Mutations in a minibinder designed against an EthD domain-containing protein

The target was an EthD domain-containing protein from Sphingobium.

Target sequence: MFKLIITIKKKKGMTLEQFMHHYDKVHIPLCQKIMPVPLHLHRRNYILTDHPFYGYVGDNRAEASHEPAFDVITEAFYEDEAAARASMDALFDQVIGPQVMEDEKNFCEPGGVNFYVVEVHQTAIPWGA

Starting binder sequence: MRLEDWNMRYLAYSLASLLIDASGMSESELYAQLDAIKDQAKRSGLSYEDIKEAAMEVIRLRFGGRLSERQRRAIEEAVEAFRRRYQ

In silico complex, binder last:
């Protein structure tokens, strides 16, 4: 397993609902159709800025809201590093890449996509046991 | 290391795409989007020259000699605006 974290800042003026709809219902189906490398998992974790827990830090009680650096944290799981490389290289392919990147203009802030290779650590022991 | 190259390549493509579209945009829309790309590039430690040269390479590969005179002027003006705002 090889994991990428992808963060996206939504297009200015878009609501979170519009952003989720486009990413889930337009962008993902496009990528499923044209991207050459299958994923084991694609999980989108949207940041809920209107949730009471958002922005709560002891010193921030008087000023509860702030603009997040990104609006979604996507987890993409590939079979291995070679599969991830092939997928990312397709984004810069002269046929596939333009289709993906052109659709990103509809819901992403320009330059607002970032990629992180991560090492995954997991605790198997139940918390509180 | 290679992931850092992907982030630079993505930013370069984003800037190139914006520059191509510049002729159809108001100055305020263009400048706001140039600032968004600038902020991302600076957070990644990229110089103006790094991102500008990469974006111009994307434009050459995609459009070559197919740019209209209006598009060429708009790209040149937008590149100059990007340079000033990067400082």
């Amino acid at each position: 397993m090889f994991k990428l974290i992808i963060t996206i800042k939504k297009k200015k003026g878009m609501t979170l609902e519009q952003f989720m709809h486009h990413y889930d219902k337009v962008h993902i189906p496009l990528c499923q159709k044209i991207m050459p490398v299958p994923l084991h998992l694609h999980r989108r974790n949207y940041i809920l800025t209107d949730h009471p827990f958002y922005g709560y830090v002891g010193d921030n009680r008087a000023e509860a809201s702030h603009e997040p650096a990104f609006d979604v944290i996507t987890e993409a799981f590939y079979e291995d590093e070679a599969a991830a490389r092939a997928s990312m290289d397709a984004l810069f392919d002269q046929v596939i890449g333009p289709q993906v990147m052109e659709d990103e203009k509809n819901f992403c802030e320009p330059g607002g996509v970032n990629f992180y290779v991560v090492e995954v650590h997991q605790t198997a022991i139940p918390w509180g046991a | 290391m290679r992931l850092e190259d992907w982030n630079m390549r993505y930013l370069a493509y984003s800037l190139a795409s914006l520059l191509i579209d510049a002729s159809g945009m108001s100055e305020s829309e263009l400048y706001a989007q140039l600032d968004a790309i600038k902020d991302q590039a600076k957070r990644s430690g990229l110089s103006y020259e790094d991102i500008k040269e990469a974006a111009m390479e994307v434009i050459r590969l995609r459009f070559g000699g197919r740019l209209s005179e209006r598009q060429r002027r708009a790209i040149e003006e937008a590149v100059e605006a990007f340079r000033r705002r990067y400082q």

All structures and binding effects described here were predicted by computation, and none was measured in the laboratory.

In round 1, Ala36Ser, taken on its own, appeared binding-neutral in the prediction. Ala36, in binder helix 2, had rested against target Glu109. Serine kept that contact and added hydrogen bonds to Glu109 and the backbone of target Pro110. Elsewhere, binder Leu3 lost target Val117 and binder Trp6 lost target Arg85, which may have offset the gain. The starting design remained the parent, meaning the best design so far and the basis for the next round.

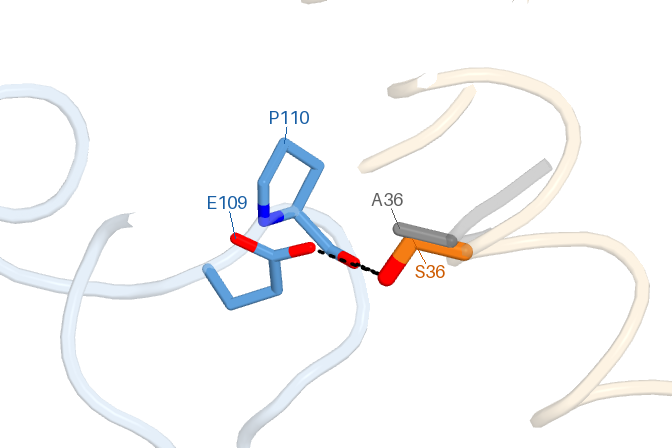
Ala36Ser beside target Glu109 and Pro110, with the old side chain in gray, the new one in orange and target residues in blue. The close-ups each come from a single predicted structure, whose polar contacts are dashed; the description keeps to bonds found in a majority of the models.

In round 2, the binder with Leu11Tyr, Ala36Ile and Leu61Met was predicted to underperform the parent by a wide margin. Leu11 in helix 1 had touched target Gly111, Ala36 had met target Glu109, and Leu61 in helix 3 had only grazed target Gln94. The variant could not be placed reliably on the target and was dropped. Larger side chains may have crowded the target loop spanning Glu109 to Gly111.

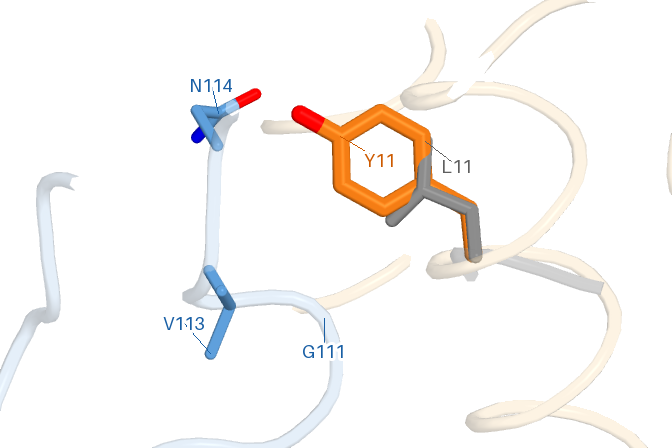
Leu11Tyr, overlaid on the parent's pose, with target Gly111, Val113 and Asn114.

In round 3, Leu11Ile, Asp21His and Gln33Gly rendered the binder far less potent in predicted binding, with no dependable bound arrangement. Histidine removed the negative charge through which Asp21, in helix 1, had paired with target Lys105. Glycine, which tends to destabilize helices, removed a helix 2 side chain that had lain against target Pro110. Either change, or the altered branching beside target Gly111, could have contributed.

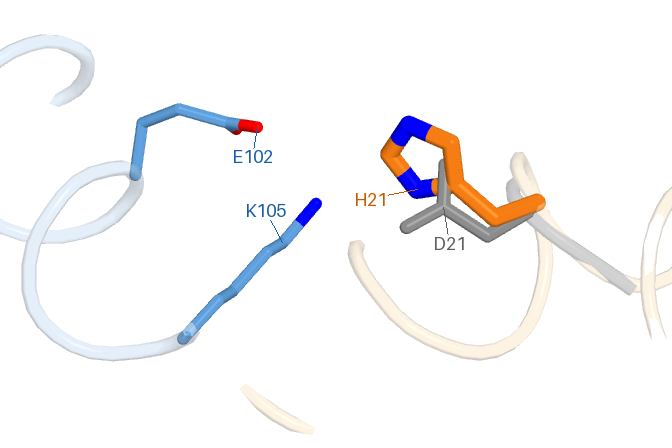
Asp21His, overlaid on the parent's pose, with target Glu102 and Lys105.

In round 4, Asn7Lys alone appeared to strongly disfavor modelled binding. Asn7, in binder helix 1, had contacted target Phe115 and hydrogen-bonded to its backbone. A short amide suits the exposed backbone of a strand because it can both donate and accept hydrogen bonds. The longer, charged lysine probably could not reproduce this geometry, although its placement was too uncertain to show that.

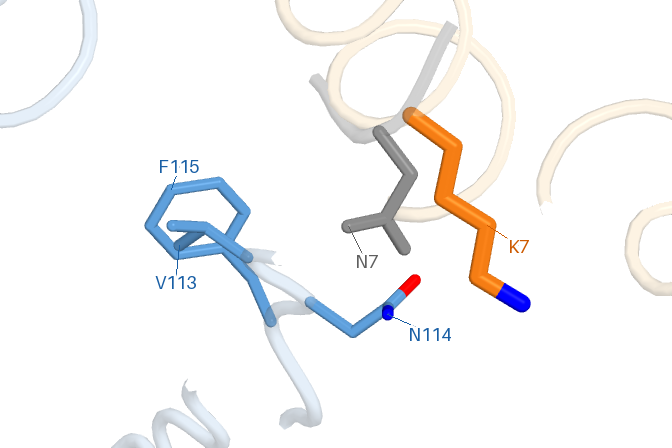
Asn7Lys, overlaid on the parent's pose, with target Val113, Asn114 and Phe115.

In round 5, the binder with Arg2Pro and Tyr10Leu fell far short of the parent in predicted binding and yielded no trustworthy complex. Arg2, in a binder loop, had made no lasting target contact. Tyr10 in helix 1, however, had nestled among target Met101, Gly111, Val113 and Phe115 and hydrogen-bonded to target Glu104. Loss of its ring and hydroxyl was the likelier cause, though an effect of the proline was not excluded.

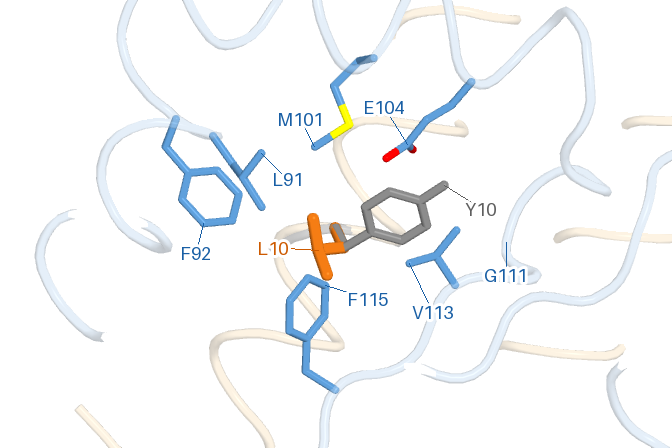
Tyr10Leu with target residues including Met101, Glu104, Val113 and Phe115.

In round 6, Tyr10Arg rendered the binder less potent in computed binding. Arginine replaced the hydrogen bond to target Glu104 with a salt bridge and lay along target Phe92, Met101, Val113 and Phe115. In such nonpolar surroundings, the charge pair apparently did not make up for losing an aromatic ring. The starting design was still the parent.

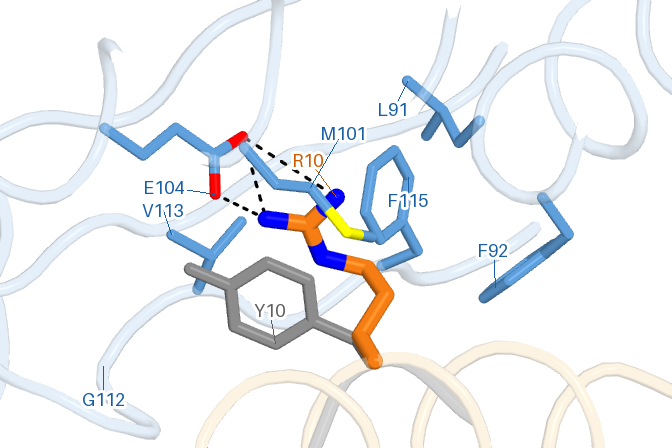
Tyr10Arg with target residues including Phe92, Met101, Glu104 and Phe115.

In round 7, Trp6Phe, Ala32Ser and Ala36Ser together were predicted to favor binding, and all three were carried forward. In helix 1, Trp6 had contacted target Leu4, Arg85 and Met88, whereas Phe6 settled against Met88, Phe92 and Phe115, a nonpolar group suited to a phenyl ring. Binder Tyr10 gained target Leu91 and Phe92 but lost Gly111, and binder Arg9 lost its salt bridge to target Asp89. In helix 2, Ser32 just brushed target Lys12, while Ser36 hydrogen-bonded to target Lys12 and Glu109. Ala36Ser had been neutral alone, so the gain probably required at least one of the other mutations.

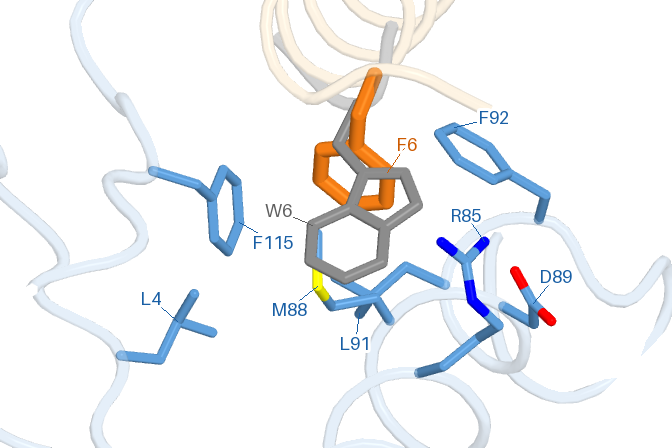
Trp6Phe with target residues including Leu4, Arg85, Met88, Phe92 and Phe115.

In round 8, the binder with Leu3Phe and Gln33Phe was predicted to underperform the new parent. Binder loop residue Leu3 had lain along target Phe115, Tyr116 and Val117. Phenylalanine there kept Val117 and reached target Phe2, Leu4 and Met88. The binder shifted, so that its positions 33 and 37 lost target Pro110 and its Ser36 lost target Glu109. New contacts, including those of binder Leu18 and Gln40 with Pro110, evidently did not compensate.

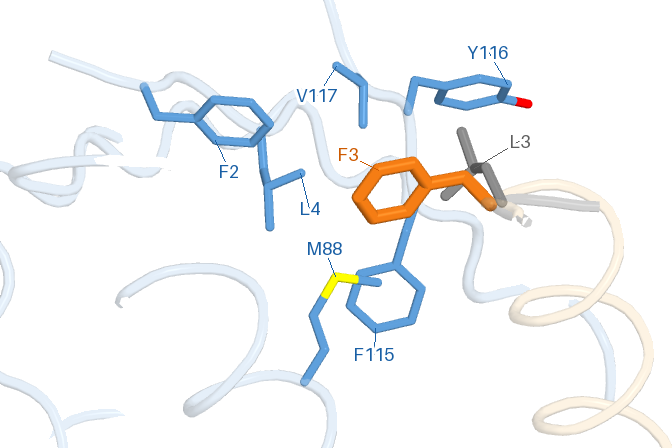
Leu3Phe with target Phe2, Leu4, Met88, Phe115, Tyr116 and Val117.

In round 9, Leu3Phe, Ser36Ala and Ile37Leu left the binder much less potent in predicted binding, and its position on the target was unresolved. Alanine removed the hydroxyl that had bonded to target Lys12 and Glu109, and leucine reshaped the helix 2 side chain touching target Pro110. Leu3Phe again accompanied a setback, but it was never tested alone.

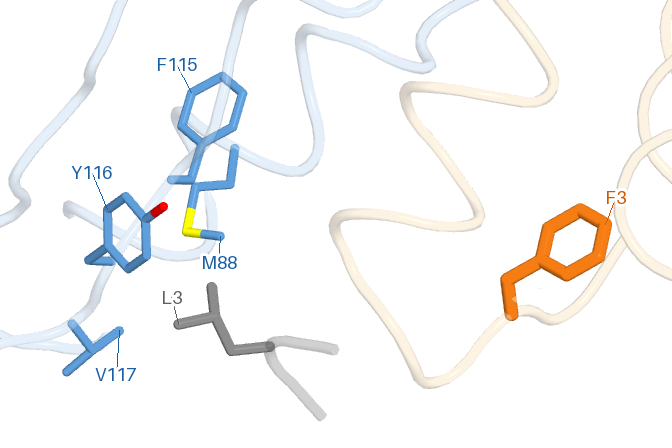
Leu3Phe, overlaid on the parent's pose, with target Met88, Phe115, Tyr116 and Val117.

In round 10, Asn7Lys and Gln40Glu, taken as a pair, appeared to disfavor computed binding sharply, and no reliable complex emerged. Both put charges in place of neutral amides, which had hydrogen-bonded to the target at the Phe115 backbone and at Asn114, respectively. Since Asn7Lys had been very damaging by itself, the result said little about glutamate at position 40 in helix 2.

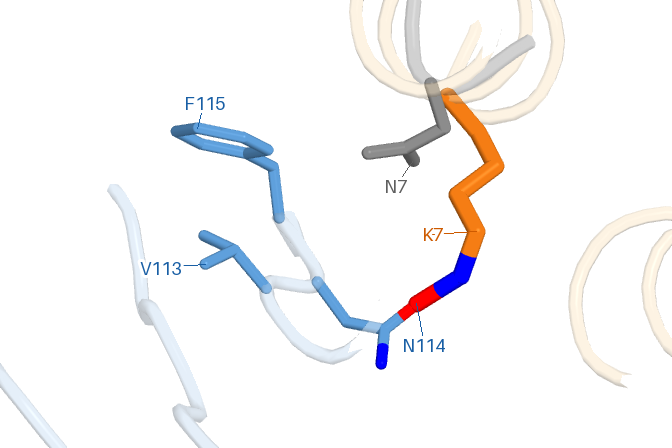
Asn7Lys with target Val113, Asn114 and Phe115.

In round 11, the binder with Phe6Asp and Asn7Asp was predicted to trail the parent badly and could not be docked with confidence. Aspartate at position 6 would have faced nonpolar target Met88, Phe92 and Phe115, where shedding water is costly for a charge. At position 7, it lacked the amide donor that may have served the target backbone. The two effects could not be separated.

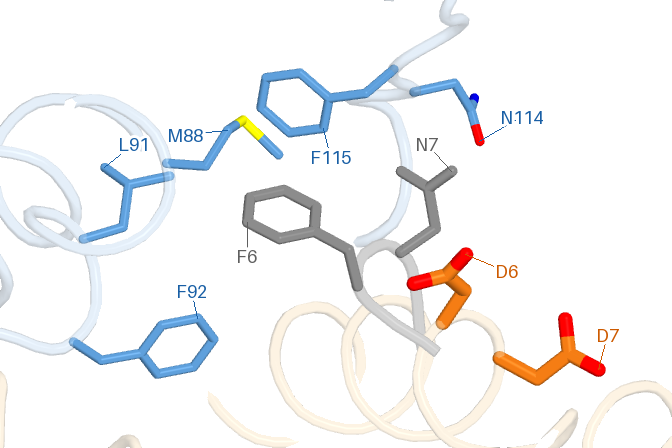
Phe6Asp and Asn7Asp with target Met88, Leu91, Phe92, Asn114 and Phe115.

In round 12, Arg9Glu, Ile37Thr and Gln40Met rendered the binder far less potent in modelled binding. Arg9 in helix 1 had leaned on target Phe92, Ile37 had covered target Pro110, and Gln40 had touched target Gly111 while bonding to Asn114. The mutations reversed a charge, made a nonpolar contact more polar and removed an amide. Without a credible bound structure, none could be singled out.

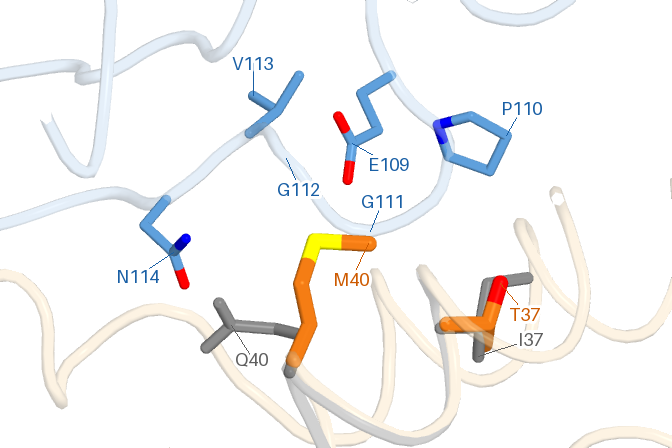
Gln40Met and Ile37Thr, overlaid on the parent's pose, with target residues Glu109 through Asn114.

In round 13, Ser14Thr, taken on its own, was predicted to favor binding and became part of the parent. Ser14, in binder helix 1, had scarcely reached target Gly111, whereas threonine sat against target Pro110. Binder Ser36 also gained Pro110, although binder Tyr10 lost target Phe92 and binder Leu11 lost target Gly111. The added methyl group plausibly filled a small space beside the proline ring.

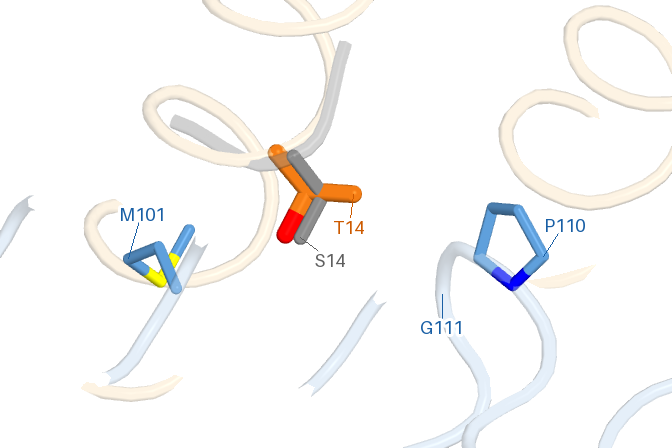
Ser14Thr with target Met101, Pro110 and Gly111.

In round 14, the binder with Phe6Asp, Ser36Ile and Gln40Ser greatly underperformed the parent in predicted binding and had no well-defined placement. Aspartate again replaced the ring facing target Met88, Phe92 and Phe115. Isoleucine could not keep the side-chain hydrogen bond to target Glu109, and serine was probably too short to reach target Asn114. Any of these could have mattered.

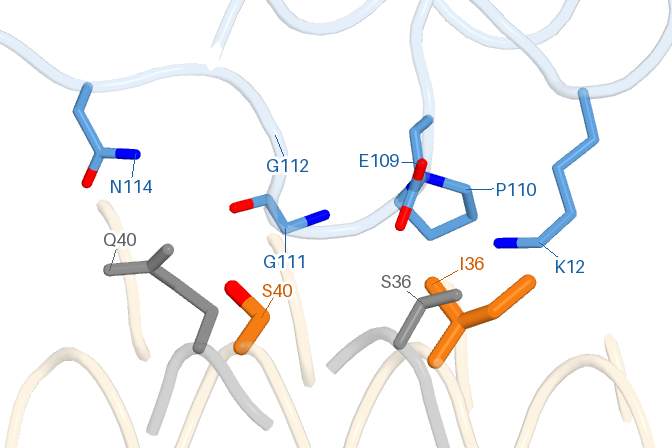
Ser36Ile and Gln40Ser, overlaid on the parent's pose, with target residues including Lys12, Glu109, Pro110 and Asn114.

In round 15, Phe6Tyr and Tyr10Trp rendered the binder more potent in predicted binding, and both were retained. Tyr6 kept target Met88 and Phe92, gave up Phe115 and hydrogen-bonded to target Asp89. Trp10 kept target Leu91, Met101 and Phe115 and the hydrogen bond to Glu104, while losing Val113 and adding Phe92 and Val100. Both rings combine a broad nonpolar face with a hydrogen-bond donor, which probably suited a hydrophobic patch bordered by acids, though neither was tested separately. Binder Tyr13 traded target Phe92 for Gly97, binder Thr14 and Ser17 gained target Met101, and binder Gln40 lost its bond to target Asn114.

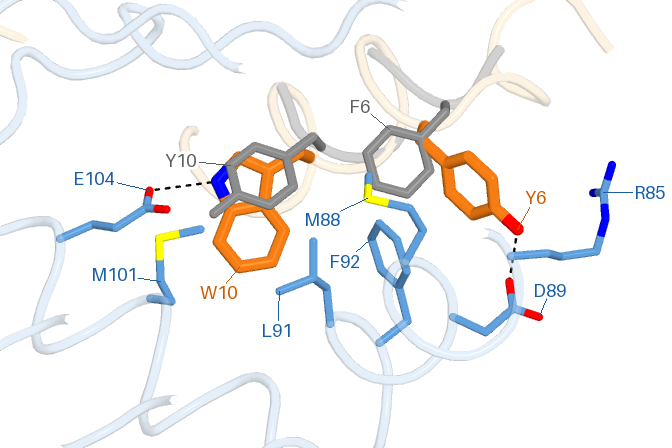
Tyr10Trp and Phe6Tyr with target residues including Met88, Asp89, Phe92, Met101 and Glu104.

In round 16, Leu18Ile and Ile20Ala together appeared to disfavor modelled binding and were discarded. Neither helix 1 position had consistently touched the target in the parent. Ile18 now reached target Pro110, while Ala20 stayed clear, so the contacts did not explain the decline. Poorer packing within the binder was one possibility.

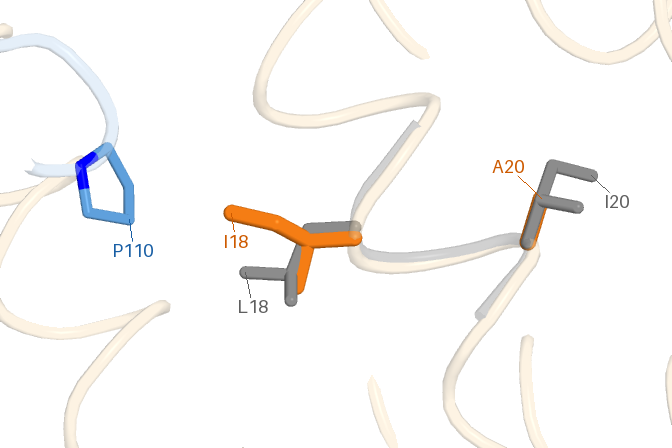
Leu18Ile and Ile20Ala with target Pro110.

In round 17, the binder with Ile59Val roughly matched the parent in predicted binding, and the parent was kept. Neither side chain at this helix 3 position made a stable target contact, consistent with the small effect of removing one carbon. Binder Trp10 gained target Val113 without evident benefit.

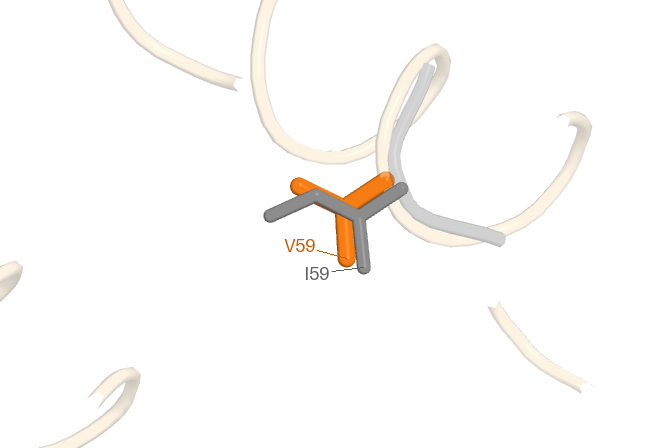
Ile59Val, with no target residue near enough to be drawn.

The best design overall came from round 15. It differed from the start by Trp6Tyr, Tyr10Trp, Ser14Thr, Ala32Ser and Ala36Ser, and was predicted to bind far better, through a confidently modelled interface.

Final binder sequence: MRLEDYNMRWLAYTLASLLIDASGMSESELYSQLDSIKDQAKRSGLSYEDIKEAAMEVIRLRFGGRLSERQRRAIEEAVEAFRRRYQ

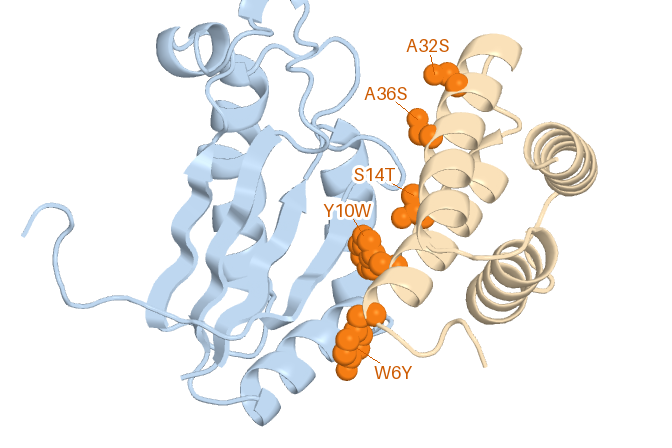
The final complex, with the target in pale blue, the binder in pale orange and side chains that differ from the start as orange spheres.

Overall, the predictions favored an interface carried by binder helix 1. Positions 6 and 10 did best as aromatic hydrogen-bond donors, tyrosine and tryptophan, which covered the target surface around Met88, Phe92 and Met101 while reaching Asp89 and Glu104. The favored helix also had asparagine at position 7 for the target Phe115 backbone and threonine at 14 against target Pro110. It retained Arg9 and Tyr13 as packing residues, and Ser17 and Asp21 as polar partners of target Lys105, although Asp21 also lay near the like charge of target Glu102. Helix 2 met the target loop from Glu109 to Gly111 through Gln33, a small polar Ser36, a nonpolar Ile37 and Gln40, while Arg62 in helix 3 touched target Pro98.

The predictions most directly disfavored lysine at binder position 7 and arginine at 10. With less certainty, because they appeared only in combinations, they also disfavored aspartate at 6, leucine at 10, phenylalanine at 3, isoleucine at 36 and the replacements tried at 33, 37 and 40. An extra hydrogen bond or salt bridge did not by itself ensure better predicted binding.